Designing a minibinder against a PilZ domain

How can a small helical protein hold on to a surface made of strands and loops? The site on this PilZ domain-containing protein from Alkalimarinus mixes oily side chains with charged groups and exposed backbone. A binder has to cover the first without stranding the others, since a polar group stripped of water needs a new partner. All structures and binding outcomes here are computer predictions, not measurements.

The target sequence is: MPLAAEKRKHPRIKVSFDVEVRHPLNGVAHYQTRDMSDTGMFVISKASEIVAQEGEIVRVLIETASFVEPMTVDMRVVRHTSDGKALSFI

The starting design, a 91-residue minibinder, is: SKHRREMERLIQDIEEYAEYAKKNPEVTDEEILAQLKKFMDRFAKIAKKLGLDPDQTKVILRLVEIRKNKSKARPADLLPFFAPLIKALMQ

Co-folded model of the target and the binder:
């Protein structure tokens, strides 16, 4: 059923941002992105590093050379894999 | 190539303007957004000259637009978000 392999793929930029992922009850974890697209990001983590369950909303601080306020965005946890976590923009 | 140097200069200009905006609170959000649009237009032109993947070019521009619309970022924070994306594309 991989009908989307060719046309549905959103192009990805291999970019490494440091990110802080905050769960409202379970605390925070720090990751690095592997890539981003216009629909979300993939962050590198081990499978055992679960702060949030699939479907939950987390607050992501994208750590750049931000000057005034941290850049934050709410994201939904879409999937955990052995290599990391897929997060989507809301 | 000369277009690669143009992109490197653009990255430097974005970073310098970000520092300028940080140090000068009189620079308004409207001015920063206007300058950001100029940088985005310049990026698109140079990327075309370099023959970069137009789909990836569009993703970078859309990521900046998404952050502008859906994050708590101030306009000044979009500048240090944009430059690393360009750098990543140039690798």
């Amino acid at each position: 059923m991989p009908l989307a392999a060719e046309k549905r793929k959103h192009p990805r930029i291999k970019v490494s941002f440091d990110v802080e992922v905050r769960h409202p009850l379970n605390g925070v974890a720090h990751y690095q992105t592997r890539d981003m697209s216009d629909t979300g990001m993939f962050v590198i983590s081990k499978a055992s590093e679960i702060v949030a369950q699939e479907g939950e909303i987390v607050r992501v601080l994208i750590e750049t050379a931000s000057f005034v306020e941290p850049m934050t965005v709410d994201m939904r946890v879409v999937r955990h894999t052995s290599d990391g976590k897929a997060l989507s923009f809301i | 190539s000369k277009h690669r140097r143009e992109m490197e200069r653009l990255i430097q200009d974005i970073e310098e303007y970000a520092e300028y905006a940080k140090k000068n609170p009189e620079v308004t959000d409207e001015e920063i957004l206007a300058q950001l649009k100029k940088f985005m237009d310049r990026f698109a032109k140079i990327a075309k000259k370099l023959g970069l993947d137009p789909d990836q070019t569009k993703v970078i521009l859309r990521l900046v637009e998404i952050r502008k619309n859906k994050s708590k970022a101030r306009p000044a924070d979009l500048l240090p978000f944009f430059a690393p994306l360009i750098k990543a594309l140039m690798q």

The binder meets the target mainly through helix 3, helix 4 and the loop between them. Each variant is made from the best design so far and compared with it.

1. What happens when S71A+R74P+P80S alters the binder's connecting loop and helix 4 together? Computed binding goes up sharply, and all three mutations are carried forward. Binder R74 only grazes target V68 and E69, whereas P74 settles against them. S80 keeps the old proline's contact with target F67 but not with S66, and A71 loses the serine's faint touch on the target. Elsewhere, binder K22 gains a hydrogen bond to the backbone of target S66, while binder L85 parts from target F17. Proline may stiffen the loop, and serine may let the helix relax, but no one mutation can be given the credit.

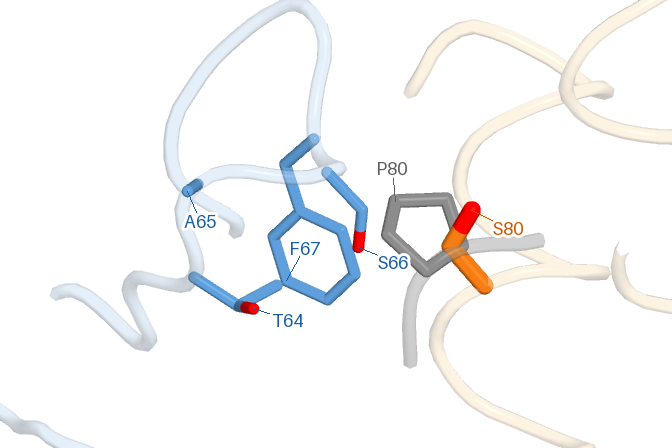
P80S beside target T64, A65, S66 and F67, with the old side chain gray, the new one orange and target residues blue. These views use one predicted model apiece and draw its polar contacts as dashes; the text counts only contacts that most of the models share.

2. How does helix 4 respond to S80D+L85V+A88H? Predicted affinity decreases steeply, and the binder can no longer be placed reliably, so there are no new contacts to read. Beforehand, S80 lies against target F67, while L85 and A88 both meet target V15. The variant brings a charge near an aromatic ring, shortens one hydrophobic side chain and replaces a methyl group with a bulky polar ring. Any of these could be responsible.

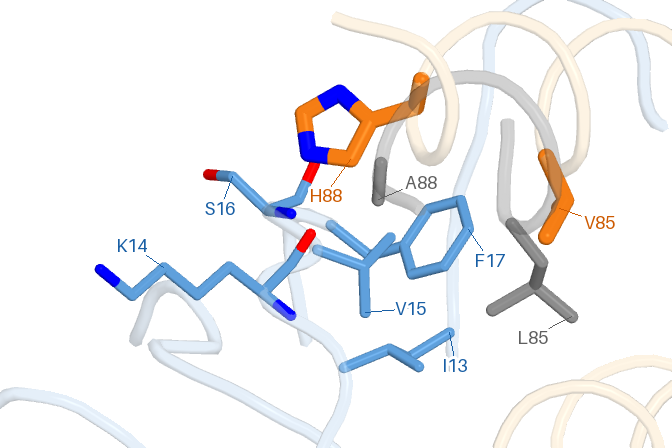
A88H and L85V near the target stretch from I13 to F17.

3. What does D55P do in helix 3? It is predicted to be highly damaging. The aspartate rests against target P11, and with proline the model finds no convincing arrangement of the complex. Proline lacks a backbone NH and restricts the chain's shape, so the cost may come from disturbing the helix as much as from losing that contact.

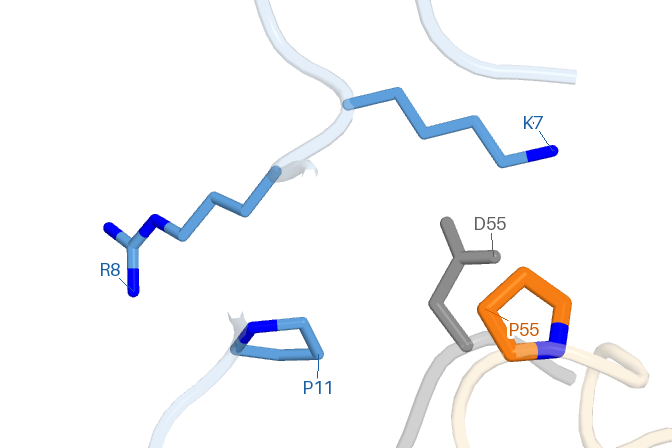
D55P, superimposed on the earlier design, with target K7, R8 and P11.

4. Does the length of an amide side chain in helix 3 matter, as in Q56N? The variant underperforms badly in silico. Q56 lies along target P11 and I13 and forms a hydrogen bond to the backbone of target R12. Asparagine offers the same amide on an arm one carbon shorter, and it yields no dependable complex. A likely reading is that the amide needs glutamine's reach, because hydrogen bonds are sensitive to distance and angle.

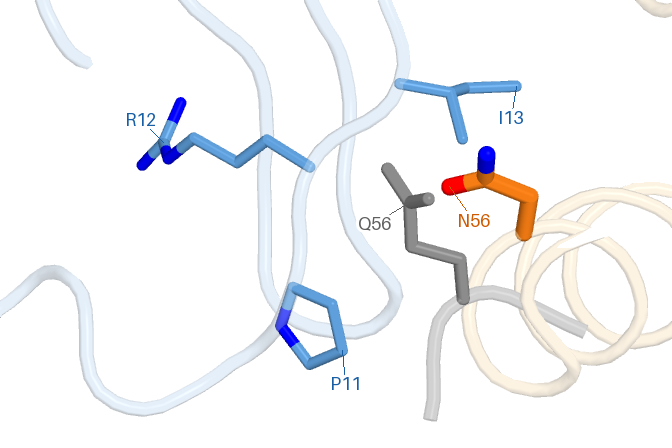
Q56N next to target P11, R12 and I13.

5. What comes of putting an aromatic ring into helix 4 with P84F? Computed binding falls a long way. P84 sits against target F17, so a second phenylalanine might seem a natural partner, yet the variant's position on the target becomes uncertain. The large, rigid ring may simply not fit the space available.

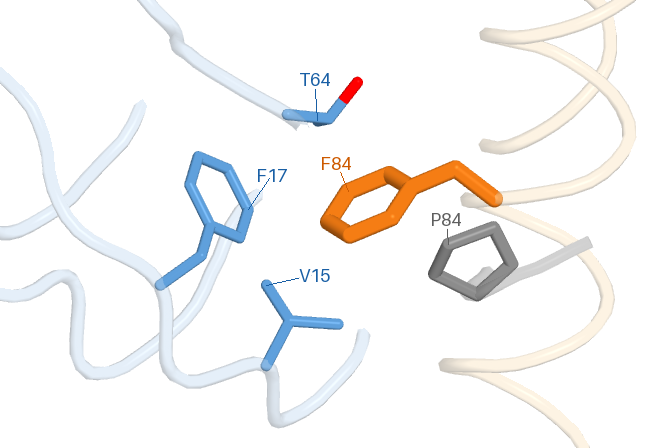
P84F among target V15, F17 and T64.

6. How does S80N, a swap between polar residues in helix 4, fare? Predicted affinity decreases, though less drastically than in the previous variant. The asparagine keeps serine's contact with target F67, adds one with target S66 and hydrogen-bonds to the S66 backbone. These gains do not explain the decline. Perhaps removing water from the amide costs more than the new bond repays.

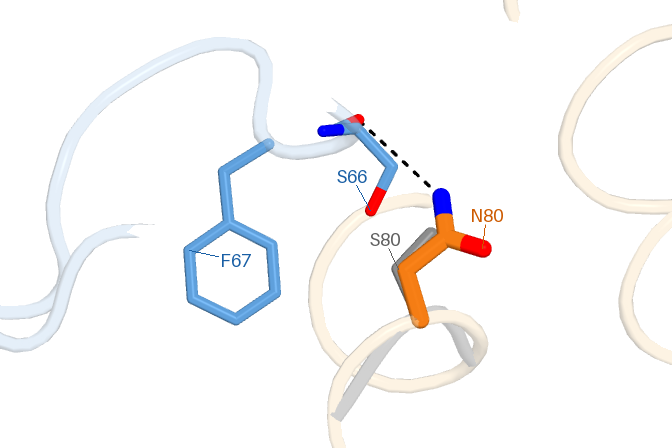
S80N alongside target S66 and F67.

7. What if L78K places a charge in helix 4? The mutation is predicted to destabilize the complex severely. L78 only brushes target M71, yet with lysine no trustworthy binding mode emerges. So slight a contact hardly accounts for the result. The leucine may instead support the binder's own fold, a job poorly suited to a charged side chain.

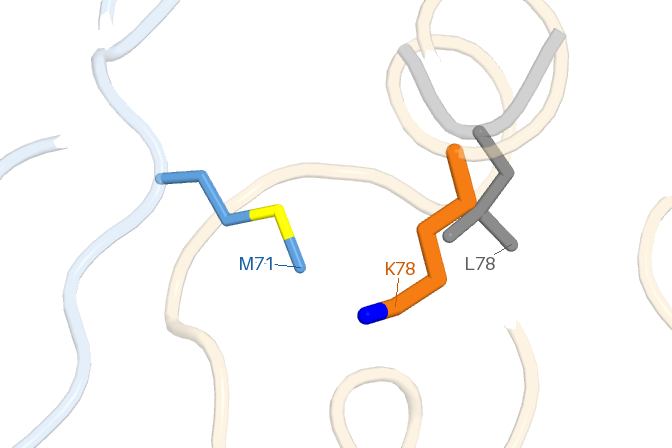
L78K and target M71.

8. What is the effect of K70S+D77Y+P84V, spread over helices 3 and 4? Computed binding drops heavily, leaving the docking unresolved. In the best design so far, K70 skims target I90 and P84 meets target F17. D77 does more, lying against target F67 and V68 and hydrogen-bonding to the backbone of V68 and E69. Tyrosine could hardly reproduce the bonds of a compact carboxylate, which makes D77Y a plausible suspect, but the other mutations cannot be cleared.

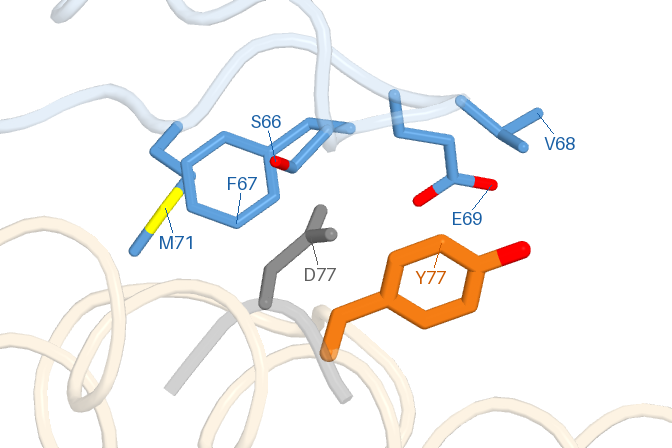
D77Y with target S66, F67, V68, E69 and M71.

9. How does R62F, trading a charge for a ring in helix 3, turn out? Predicted affinity decreases greatly. R62 lies against target D38 and forms a salt bridge with it, while the phenylalanine variant has no well-defined place on the target. A nonpolar ring cannot pair with a carboxylate and might shield it from water, so this part of the site appears to call for a positive partner.

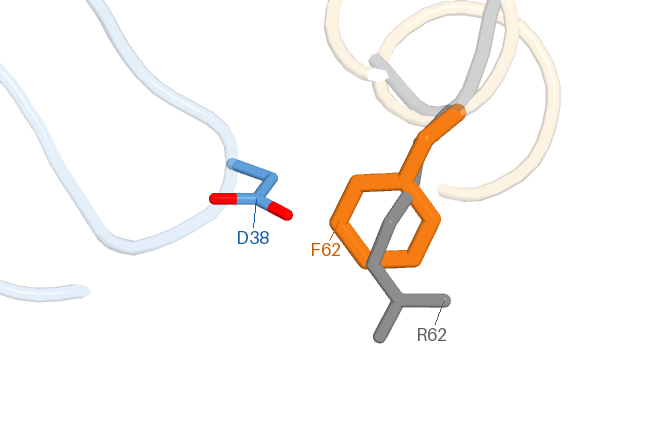
R62F, overlaid on the earlier design, with target D38.

10. What follows from D55N+R67K+S80G, across helices 3 and 4? The combination is predicted to be very damaging, and no reliable complex is modelled. D55 originally touches target P11, R67 meets target M71 and V73, and S80 meets target F67. Each swap looks modest, but asparagine removes a charge, lysine lacks arginine's flat end group, and glycine tends to loosen helices. Their separate effects cannot be told apart.

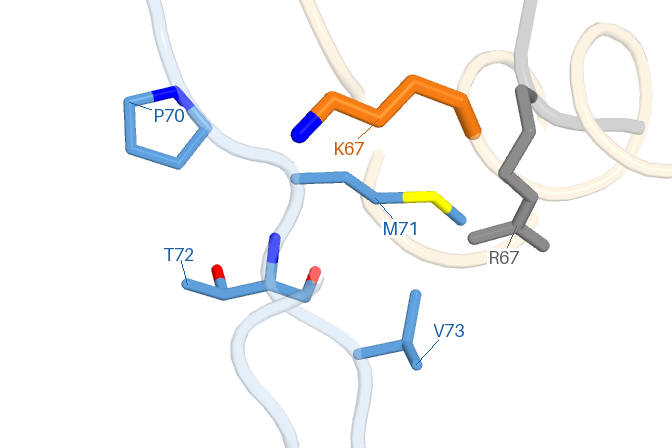
R67K near target P70, M71, T72 and V73.

11. How does the design respond to L85H in helix 4? It underperforms by a wide margin in silico. Leucine makes a hydrophobic contact with target V15, and with histidine the model cannot settle on how the proteins meet. Valine offers no hydrogen-bonding group to histidine's ring nitrogens, so a polar residue is probably a poor match here.

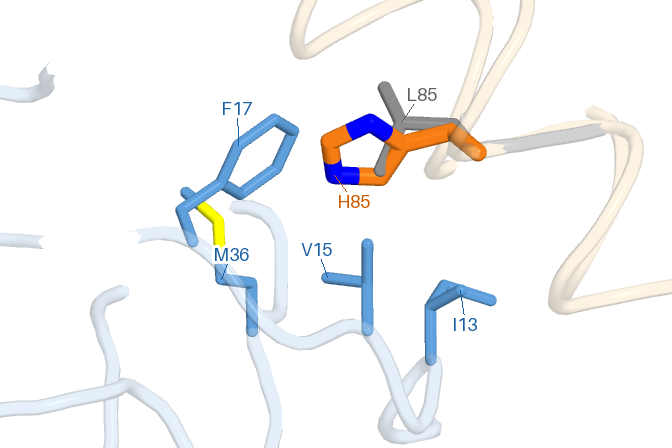
L85H, superimposed on the earlier design, with target I13, V15, F17 and M36.

12. What happens when D55S+A73K+F81H changes helix 3, the loop and helix 4? Computed binding goes down steeply, with no credible placement of the binder. Before the change, D55 touches target P11, A73 sits against target M71, and F81 nestles among target F17, F67 and M71. Both lysine and histidine bring polar groups toward this oily cluster, which could explain the loss, although D55S may contribute too.

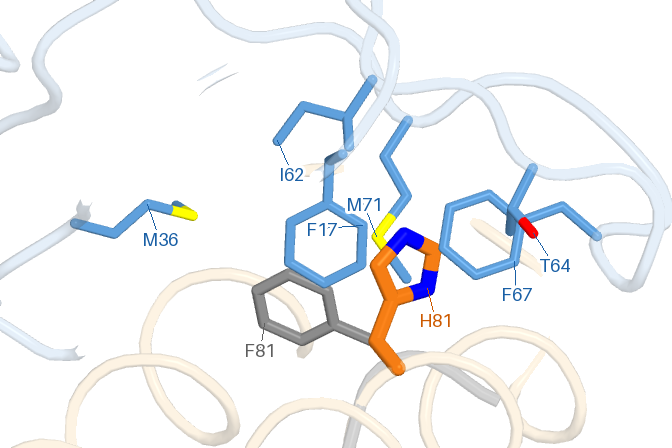
F81H, overlaid on the earlier design, with target F17, M36, I62, T64, F67 and M71.

13. Where does I60T+S80P+L85E, in helices 3 and 4, take the design? Predicted affinity decreases markedly, and the binder adopts a different position. I60 had met target I13 and S80 had met target F67, but neither replacement keeps a lasting contact. E85 abandons target V15, lying instead against target A65 and S66 and hydrogen-bonding to their backbone and to T64. These new polar bonds apparently do not make up for the lost hydrophobic contacts, though the blame cannot be divided among the mutations.

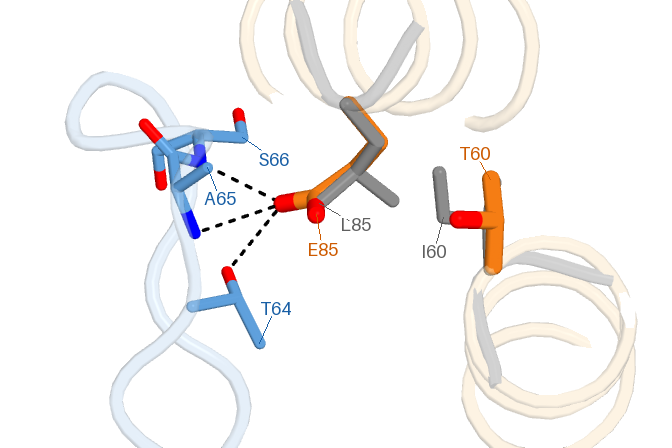
L85E and I60T with target T64, A65 and S66, the earlier binder superimposed on the variant.

14. What does F81L, an exchange of hydrophobic residues in helix 4, bring? It is predicted to destabilize the complex strongly. The phenylalanine touches target F17, F67 and M71, whereas the leucine variant cannot be docked with any certainty. Being oily is apparently not enough here. The broad ring probably fills the space and meets its aromatic neighbours in a way that leucine cannot.

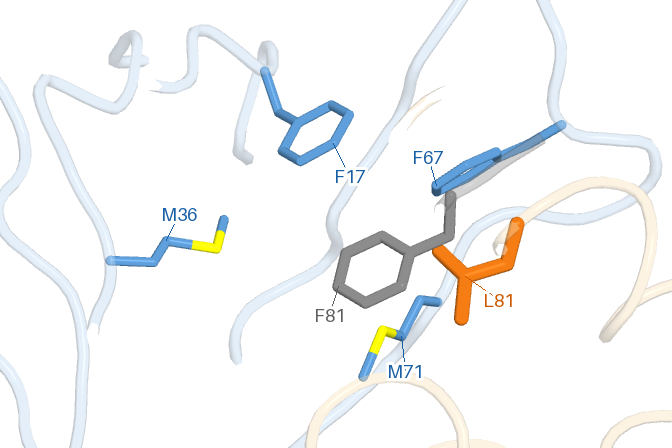
F81L among target F17, M36, F67 and M71.

15. And what of P84I, in the same helix? Computed binding goes up by a large amount, and the mutation is carried forward. Isoleucine touches target F17 just as proline does, so the contacts alone do not explain the gain. It may cover the ring more snugly while restoring a backbone hydrogen bond within the helix. Removing proline cannot be the whole story, since phenylalanine fares poorly here, which suggests that size and shape matter. Valine appears only with other mutations and cannot be judged alone.

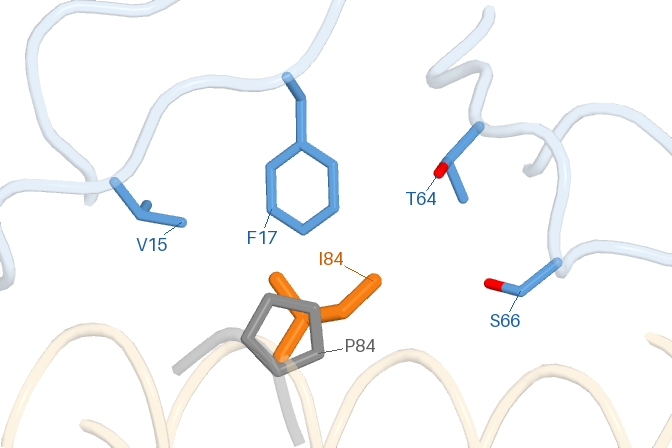
P84I with target V15, F17, T64 and S66.

16. What results when R67M removes a charge from helix 3? The mutation is predicted to be advantageous, a clear if smaller step, and it is kept. Methionine lies against target M71, V73 and F89, as arginine does in the preceding design. These neighbours are all nonpolar, so a flexible, uncharged side chain probably suits them better. Nearby, binder I66 gains contact with target F89, and binder K72 recovers a backbone-to-backbone hydrogen bond with target T72 that is also seen in the starting design.

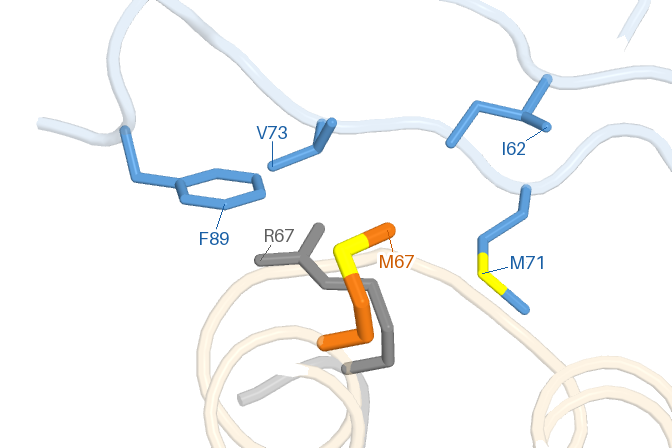
R67M beside target I62, M71, V73 and F89.

The best design overall carries R67M+S71A+R74P+P80S+P84I. It far outperforms the starting design in silico, and its interface is modelled with confidence.

Its sequence is: SKHRREMERLIQDIEEYAEYAKKNPEVTDEEILAQLKKFMDRFAKIAKKLGLDPDQTKVILRLVEIMKNKAKAPPADLLSFFAILIKALMQ

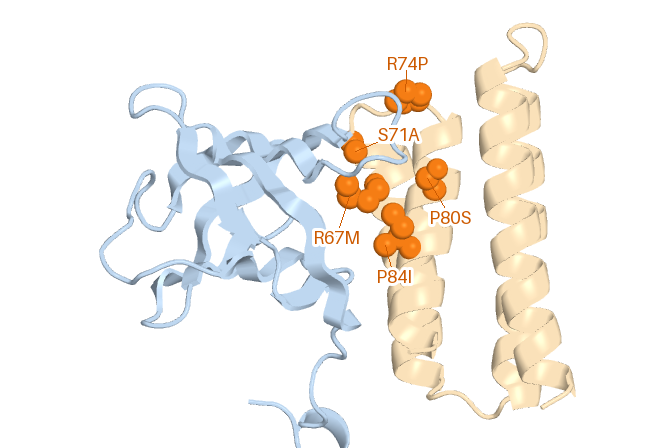
The whole final complex, with the target pale blue, the binder pale orange and side chains that differ from the start as orange spheres.

So what does this target want from a binder? The predictions favor a closely fitted hydrophobic centre. On helix 4, that means an aromatic ring at binder position 81 among target F17, M36, F67 and M71, isoleucine at 84 against target F17, and leucine at 85 against target V15. On helix 3, binder V59, I60 and L63 continue the nonpolar face, with methionine favored at 67 against target M71, V73 and F89.

Around this centre, the predictions favor polar groups with the reach and charge to meet specific partners: binder Q56 for the backbone of target R12, and binder R62 for target D38. Binder D77, bonded to the backbone of target V68 and E69, and P74, resting against those residues, also belong to the favored design, though neither is tested alone. Serine is preferred to asparagine at binder position 80.

The changes to avoid, by these predictions, are proline at binder position 55, a shorter amide at 56, loss of the charge at 62, lysine at 78, a smaller side chain at 81, a bulky ring at 84 and a polar residue at 85. Extra hydrogen bonds do not by themselves raise computed binding, and both large gains come with little change in which target residues are covered.